# Reading a minibinder's interface with a cyclase

The starting design is a 92-residue minibinder that lays helices 1 and 3 against a cyclase from unclassified Ignavibacteriales, mostly on its loops.

Target sequence, possibly a single domain: MAYLYVRHTVIDFNNWYRIFDSNKEDQEKHGLVEVQLFRDQKDQNDVIIIFRVTDVEKAREYIYAPEAEIARDEAGVIGEPESFFLDKVED

Starting design: HLSKKEQTAIMRDYVEGFINSVKKVIKMLKEEGFSREQLDGYAKQLEAARKAFDKAKGLADLQKVEDQLQSIQQQLLDFYFASKKARRAAAQ

This is the structural model for those sequences.
């Protein structure tokens, strides 16, 4: 079962979350579902997102699209995001 | 229900994490080449918030520090968008 891990720093978590939440339908259309959202306990603008991936090709199109860079800038994401497509070892 | 002591401890941990977050954002923006003069100004406001945090005795004091941090964070966000807009205009 495939998953996507994303980690990045945001300037303002509440601003980022509002935008992130507004994109839920687009995420789901691209196979990014069952979102789990985390903040580091000692750095609350360090955000980790884990999705279950139902369509790897659509998910790749979504996160690597030029529009995604614009969306990250508008959400106040700074630095280089880390992202990994993952296989779950146990279930 | 949490006691006032427990609520204060939770808020203190939260506000300390918030200070760390703002410090990291300022550092990252400096590393990406944004204006050091303006970022040093925000860093001075953060230092003042840290001093207020060190003196905080209860929830009311901690809430005031959180308000300072929210203000700094909003200024950083506005600065970031203004800086990005200027970079795009210069690139045209």
């Amino acid at each position: 079962m495939a998953y996507l891990y994303v980690r990045h720093t945001v300037i303002d978590f509440n601003n980022w979350y509002r935008i992130f939440d507004s994109n839920k339908e687009d995420q789901e259309k691209h196979g990014l579902v069952e979102v789990q959202l985390f903040r580091d306990q000692k750095d609350q603008n360090d955000v980790i997102i884990i999705f279950r991936v139902t369509d790897v090709e659509k998910a790749r199109e979504y996160i690597y699209a030029p529009e995604a860079e614009i969306a990250r800038d508008e959400a106040g994401v700074i630095g280089e995001p880390e992202s990994f497509f993952l296989d779950k070892v146990e279930d | 229900h949490l006691s006032k002591k427990e609520q204060t401890a939770i808020m203190r941990d939260y506000v300390e994490g918030f200070i760390n977050s703002v410090k990291k954002v300022i550092k990252m923006l400096k590393e990406e080449g944004f204006s050091r003069e303006q970022l040093d100004g925000y860093a001075k406001q953060l230092e003042a918030a840290r001093k207020a945090f060190d003196k905080a005795k209860g929830l009311a004091d901690l809430q005031k520090v959180e308000d300072q941090l929210q203000s700094i964070q909003q200024q950083l966000l506005d600065f970031y968008f203004a800086s990005k807009k200027a970079r795009r205009a210069a690139a045209q």

Helix 1 runs past the target's Lys42–Asn45 loop and Thr9, while helix 3 reaches its Asp12, Asn15, Asp73 and Glu74. Both helices touch the target's Ile11 and Ile78. All structures and binding effects here are a prediction model's estimates, not measurements. Each mutant is compared with the reference, the best design so far.

## 1. V25R/M28W

Binder Val25 rests on the target's Ile11 and Ile78, and binder Met28 on its Thr9 and Ile78. What do larger side chains do here?

Prediction: The calculation strongly disfavors this mutant. Arg25 pairs with target Asp43 but leaves Ile78, and Trp28 leaves Thr9. New polar contacts may not repay crowding a hydrophobic patch with charge and bulk.

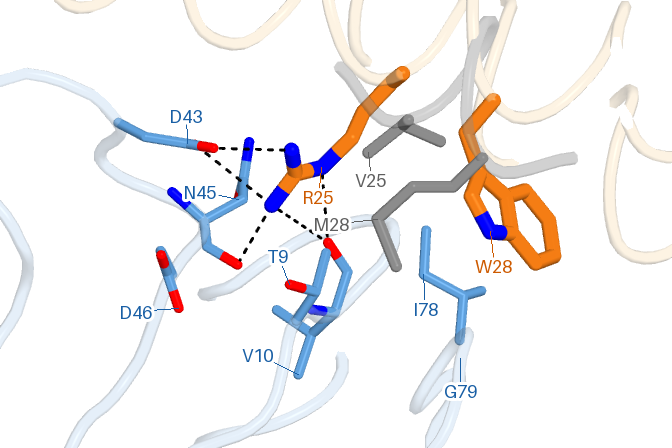
V25R/M28W near target Thr9, Asp43 and Ile78, with old side chains gray, new ones orange and target residues blue. Only one of the repeated predictions is pictured each time, with dashes for its possible hydrogen bonds; the text goes by what most predictions agree on, which may be fewer bonds.

## 2. S21A/K24R/M28F/Q70M

Binder Ser21 touches the target's Asp43 and Asn45, Lys24 bonds to its Thr9 and Asp43, Met28 contacts its Thr9 and Ile78, and Gln70 grazes its Asn14. How does replacing all four fare?

Prediction: Predicted binding is greatly reduced. Arg24 keeps the salt bridge, but neither it nor Phe28 engages target Thr9, which may be part of the cost.

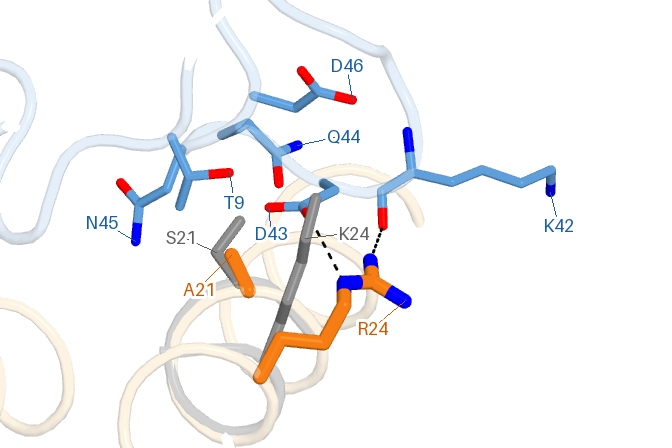
K24R and S21A beside target Thr9, Asp43 and Asn45.

## 3. N20L/K24L/E32D/Q73L

Binder Asn20, Lys24, Glu32 and Gln73 hydrogen-bond to the target's Lys42, Thr9, Gly79 and Asn45, respectively. What follows from three leucines and a shorter acid?

Prediction: This is expected to be a much weaker binder. The leucines still touch the target, but all four hydrogen bonds vanish, as does the salt bridge to target Asp43. Nonpolar contact seems a poor substitute.

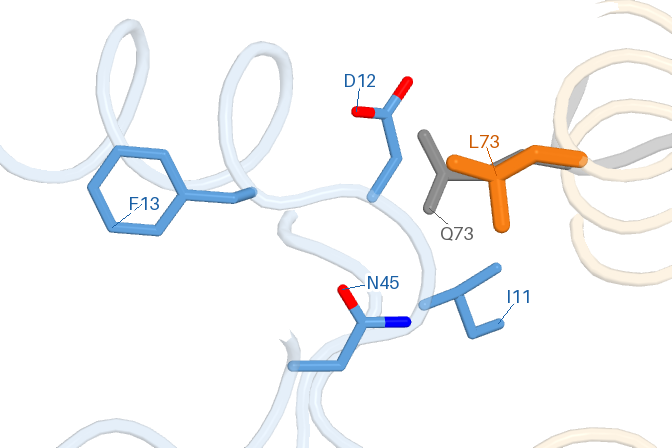
Q73L beside target Ile11, Asp12 and Asn45.

## 4. S21N/K84Y

Binder Ser21 sits against the target's Asp43 and Asn45, and binder Lys84 forms a salt bridge with its Asp73. What changes with asparagine and tyrosine?

Prediction: The pair is expected to hurt badly. Tyr84 trades the charge pair for a hydrogen bond, Asn21 leaves target Asn45, and the binder loses bonds to target Lys42 and Gln44. Either mutation could be responsible.

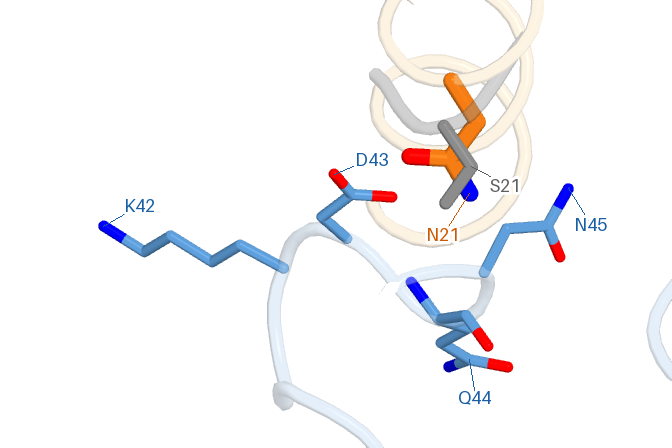
S21N beside the target's Lys42–Asn45 loop.

## 5. S21H/K24R/E32L/Y80F

Binder Ser21 touches the target's Asp43 and Asn45, Lys24 bonds to its Thr9 and Asp43, Glu32 bonds to its Gly79, and Tyr80 lies on its Ile11 and Ile78. What is the net effect of changing them?

Prediction: Predicted binding is essentially unchanged, so the reference stays. His21 bonds to target Ile11 and Asn45, and Phe80 extends across target Asp73, Gly76 and Val77. Lost bonds to target Thr9 and Gly79 may offset these gains.

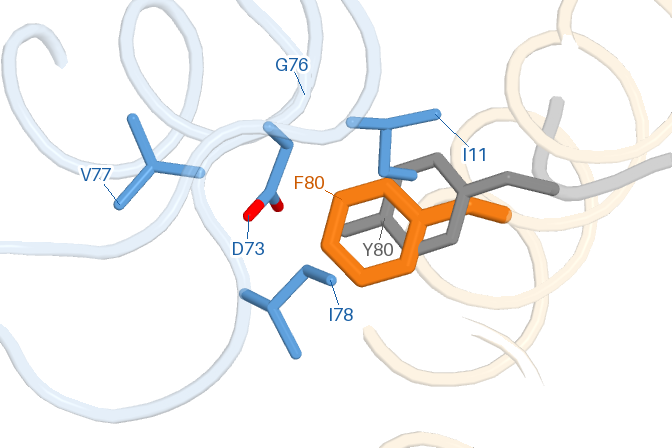
Y80F among target Ile11, Asp73, Gly76, Val77 and Ile78.

## 6. N20E/Q73K

Binder Asn20 bonds to the target's Lys42 backbone, while binder Gln73 touches its Ile11 and Asp12 and bonds to its Asn45. Does adding charges matter?

Prediction: The calculation shows no clear preference, and the reference stands. Lys73 pairs with target Asp12, while Glu20 finds no lasting partner. The salt bridge may merely compensate for lost hydrogen bonds.

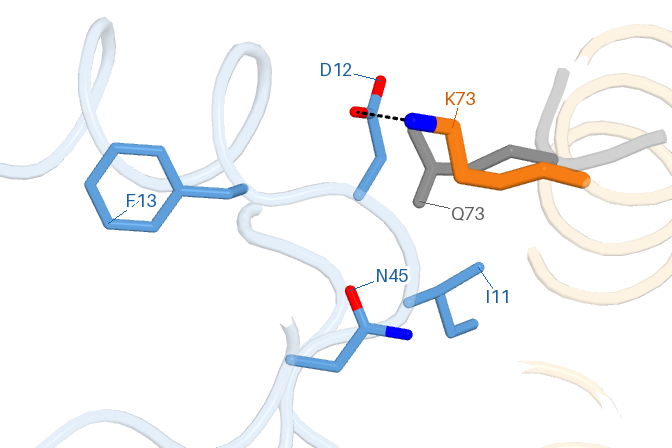
Q73K near target Ile11, Asp12 and Asn45.

## 7. G17R/E32Y/Q73A/L77I

Binder Gly17 skims the target's Lys42–Gln44, Glu32 bonds to its Gly79, and Gln73 and Leu77 both touch its Ile11 and Asp12. How do these four mutations add up?

Prediction: Expected binding stays about level, and none is kept. Arg17 meets target Gln44 and Tyr32 covers target Ile78 and Gly79, perhaps balancing the reduced reach of Ala73 and Ile77.

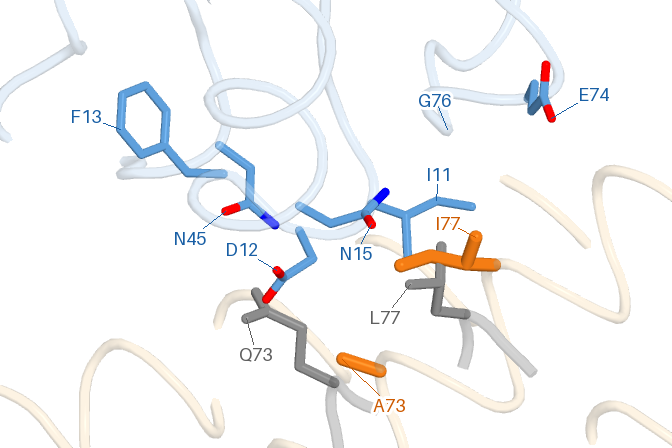
L77I and Q73A beside target Ile11, Asp12 and Asn15.

## 8. M28E/Y80F

Binder Met28 contacts the target's Thr9 and Ile78, and binder Tyr80 its Ile11 and Ile78. What happens when one gains a charge and the other loses a hydroxyl?

Prediction: Predicted binding is improved, and this mutant becomes the reference. Glu28 adds a hydrogen bond to target Thr9, Phe80 settles against target Ile11, Asp73 and Gly76, and binder Arg88 pairs with that aspartate. The plain ring may fit better, though neither mutation is tested alone.

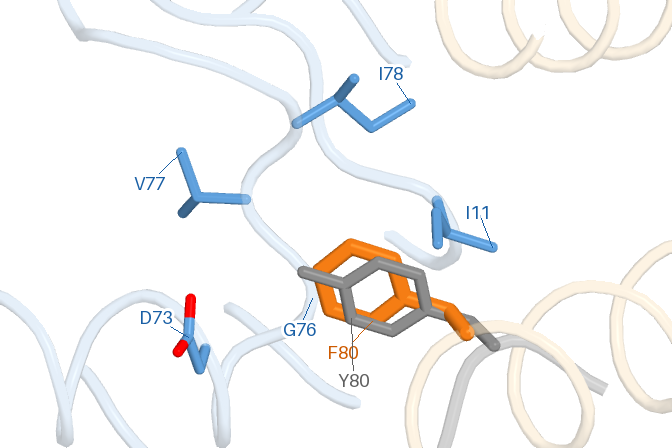
Y80F beside target Ile11, Asp73 and Gly76.

## 9. F18Y/L29Q/F81L/K84R

Binder Phe18, Leu29, Phe81 and Lys84 contact the target's Gln44, Ile78, Glu74 and Asp73, respectively. Are substitutes of broadly similar size equivalent?

Prediction: They are predicted to diminish binding sharply, even though Arg84 pairs with both target Glu69 and Asp73. Binder Val25 leaves target Ile78 and binder Glu28 loses its hydrogen bond, so polar Gln29 may unsettle that patch.

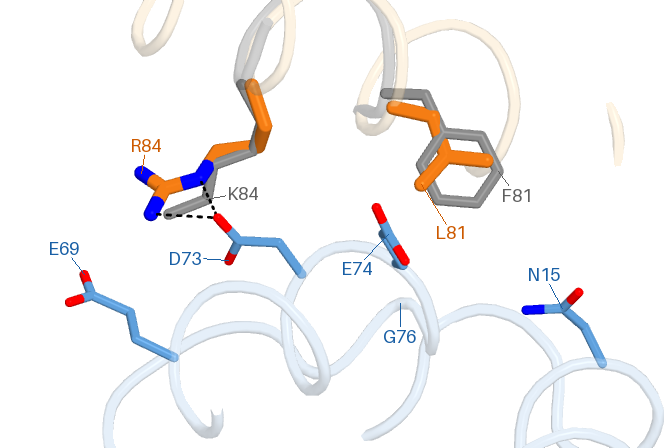
K84R and F81L near target Glu69, Asp73 and Glu74.

## 10. I10E/S21H/L29M/F81L

Binder Ile10 has no lasting target contact, Ser21 now engages the target's Asp43–Asn45, Leu29 touches its Ile78, and Phe81 its Glu74. How does this combination fare?

Prediction: It is expected to be a stronger binder, and all four mutations enter the reference. His21 bonds to the backbone of target Val10 and Ile11 while touching Asp43 and Asn45. Bridging two loops plausibly helps, although its share is not isolated. Glu10 and Met29 add little contact, and Leu81 stays on target Glu74.

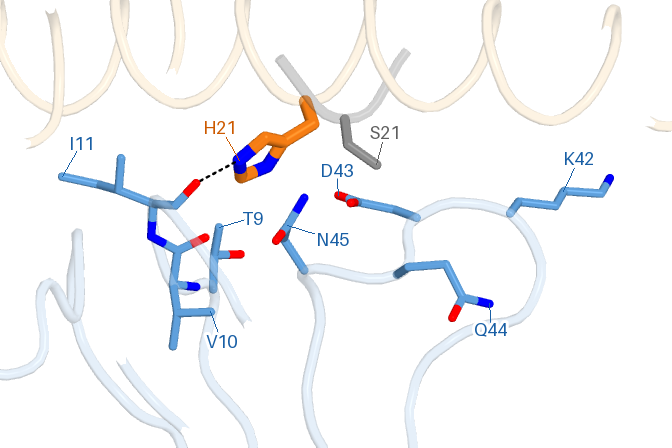
S21H between target Val10, Ile11, Asp43 and Asn45.

## 11. E28K/E32D/F80K/R88I

Binder Glu28 touches the target's Ile78, Glu32 bonds to its Gly79, Phe80 spans its Ile11, Asp73, Gly76 and Ile78, and Arg88 touches its Ile70. What does rearranging the charges do?

Prediction: A large loss of binding is predicted. Lys80 pairs with target Asp73 but abandons Ile11, while Asp32 and Ile88 largely disengage. A salt bridge probably cannot replace the ring's packing.

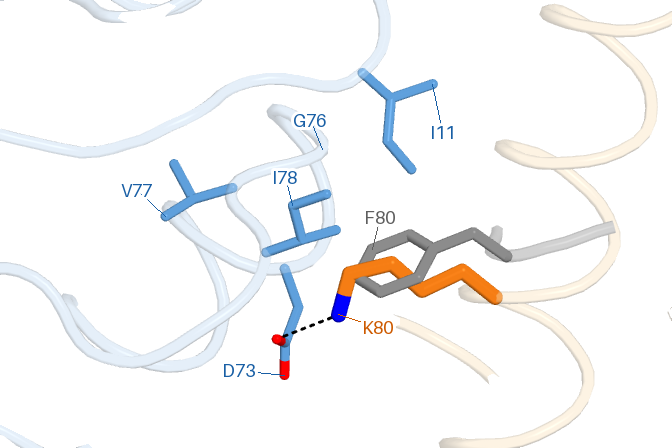
F80K near target Ile11, Asp73 and Ile78.

## 12. H21Y/K24Y/F80R/K84N

Binder His21 bonds to the target's Val10 and Ile11, Lys24 bonds to its Thr9, and Phe80 and Lys84 meet at its Asp73. What if all four change?

Prediction: The mutant is heavily disfavored by the calculation, which cannot place it reliably on the target. Altering central contacts on both helices may remove too much support.

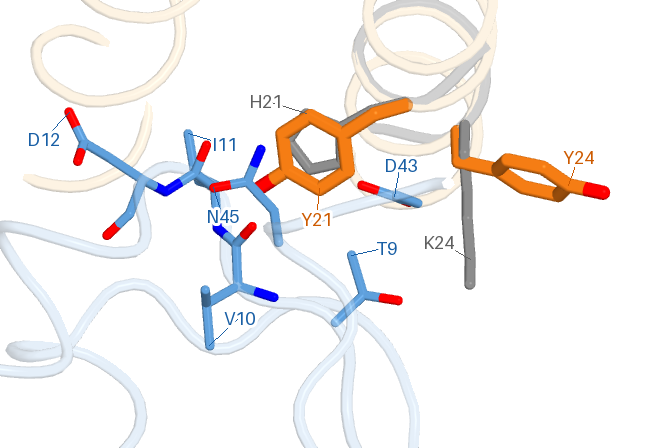
H21Y/K24Y overlaid on the reference pose, near target Thr9, Val10 and Ile11.

## 13. E32I/F80G

Binder Glu32 bonds to the target's Gly79 backbone, and binder Phe80 covers the surface between its Ile11 and Asp73. How do isoleucine and glycine compare?

Prediction: Predicted binding falls steeply. Ile32 touches target Ile78, but Gly80 makes no lasting contact, and binder His21 loses part of its hold. Glycine likely leaves a gap and may loosen the helix.

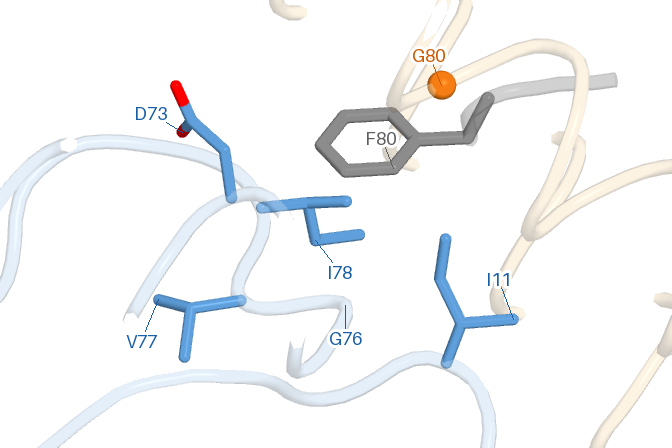
F80G beside target Ile11, Gly76 and Ile78.

## 14. E32Q/Q73M/F80M/K84E

Binder Glu32 and Gln73 bond to the target's Gly79 and Ile11 backbones, while Phe80 and Lys84 contact its Asp73. What results from this set, which includes a charge reversal?

Prediction: It is expected to hurt severely, and no trustworthy bound arrangement emerges. Glu84 could repel target Asp73, but that is only a chemical inference.

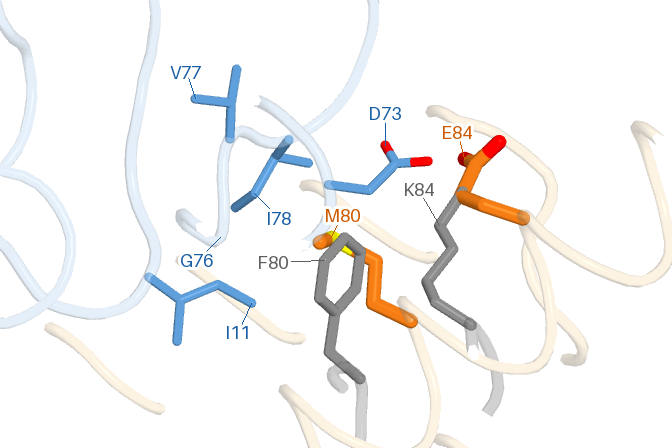
F80M and K84E near target Ile11, Asp73 and Ile78.

## 15. E32L/Q73K/F80Y/K84R

Binder Glu32 and Gln73 bond to the target's Gly79 and Ile11, Phe80 reaches its Asp73 and Ile78, and Lys84 pairs with that aspartate. How do previously seen residues behave together?

Prediction: This is expected to be a far weaker binder. Lys73 and Arg84 form salt bridges, and Tyr80 bonds to target Val77. However, the ring leaves target Asp73 and Ile78 and both earlier backbone bonds disappear, which may outweigh the gains.

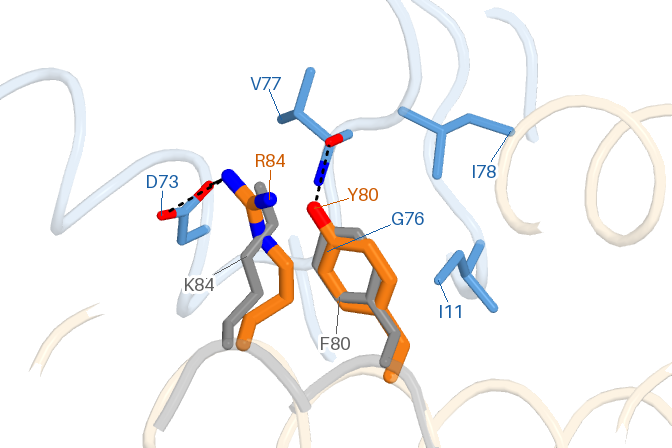
F80Y and K84R near target Asp73, Val77 and Ile78.

## 16. L77W/F80M

Binder Leu77 lies on the target's Ile11 and Asn15, a helical turn from binder Phe80, which also covers that isoleucine. What does relocating the aromatic bulk do?

Prediction: It is predicted to diminish binding greatly. Trp77 touches more of the target, but Met80 misses target Ile78 and binder Gln73 loses its backbone bond. Tryptophan may wedge the surfaces apart.

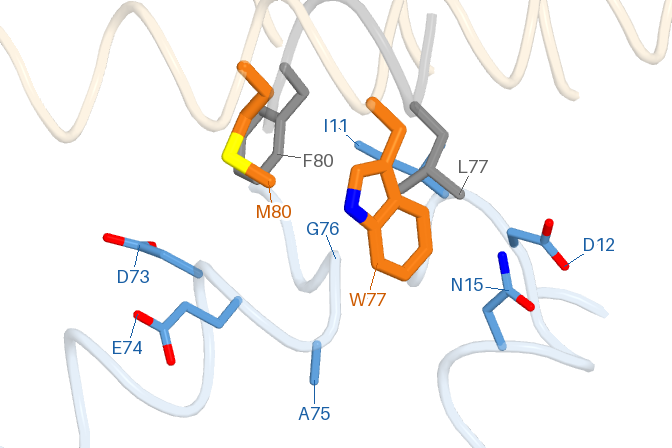
L77W/F80M among target Ile11, Asn15, Ala75 and Gly76.

## 17. E32R/L76V

Binder Glu32 bonds to the target's Gly79, while binder Leu76 only brushes its Ile11. Do these peripheral positions matter?

Prediction: Predicted binding is reduced, though less drastically. Arg32 lies on target Ile78 and Gly79 without the hydrogen bond, and Val76 remains marginal. Binder Gln73 also loses its bond to target Ile11, but the contacts single out no cause.

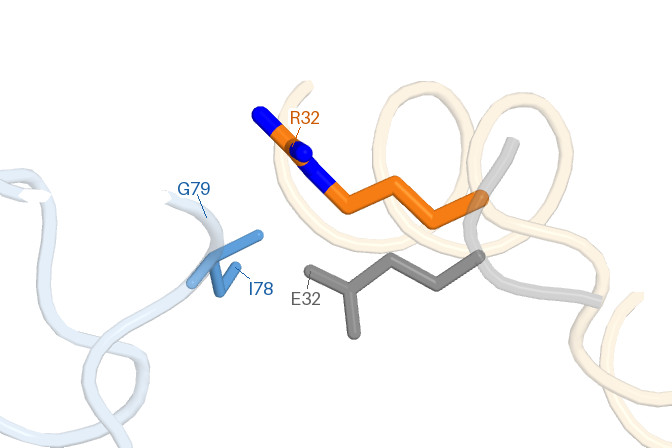
E32R beside target Ile78 and Gly79.

## What this target wants from a binder

The best design is mutant 10, which carries I10E/S21H/M28E/L29M/Y80F/F81L. It has a confidently modelled interface and is predicted to bind far better than the start.

Final design: HLSKKEQTAEMRDYVEGFINHVKKVIKEMKEEGFSREQLDGYAKQLEAARKAFDKAKGLADLQKVEDQLQSIQQQLLDFFLASKKARRAAAQ

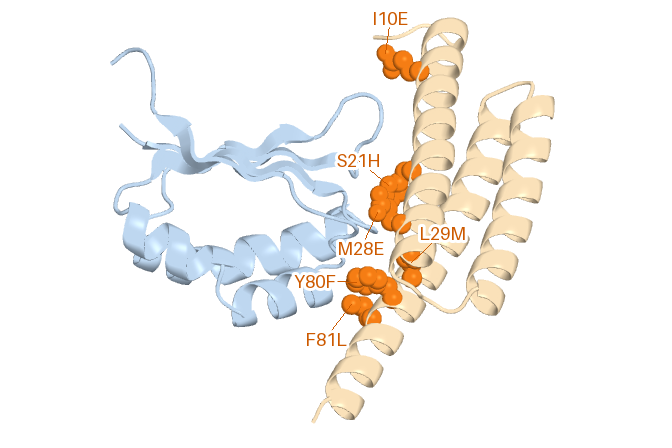
The final complex, with the target pale blue, the binder pale orange and side chains that differ from the start as orange spheres.

The predictions favor hydrophobic cover for the target's Ile11 and Ile78, supplied by binder Val25, Leu77 and the unsubstituted ring of Phe80, with Glu28 also resting on Ile78. Around this patch they favor hydrogen bonds from binder His21 and Gln73 to the target's Val10–Ile11 backbone, and from binder Lys24 to its Thr9. Binder Lys84 supplies a positive charge for target Asp73, and every mutant replacing it fares much worse, even with arginine. Binder Glu32 reaches target Gly79, though it and Gln73 can be exchanged without net predicted loss in some combinations.

The calculation disfavors mutants with arginine at binder position 25, aromatics at 28, tryptophan at 77, or charged, flexible or absent side chains at 80. Since mutations always come in groups, these preferences are inferences, and extra salt bridges or contacts alone do not ensure better predicted binding.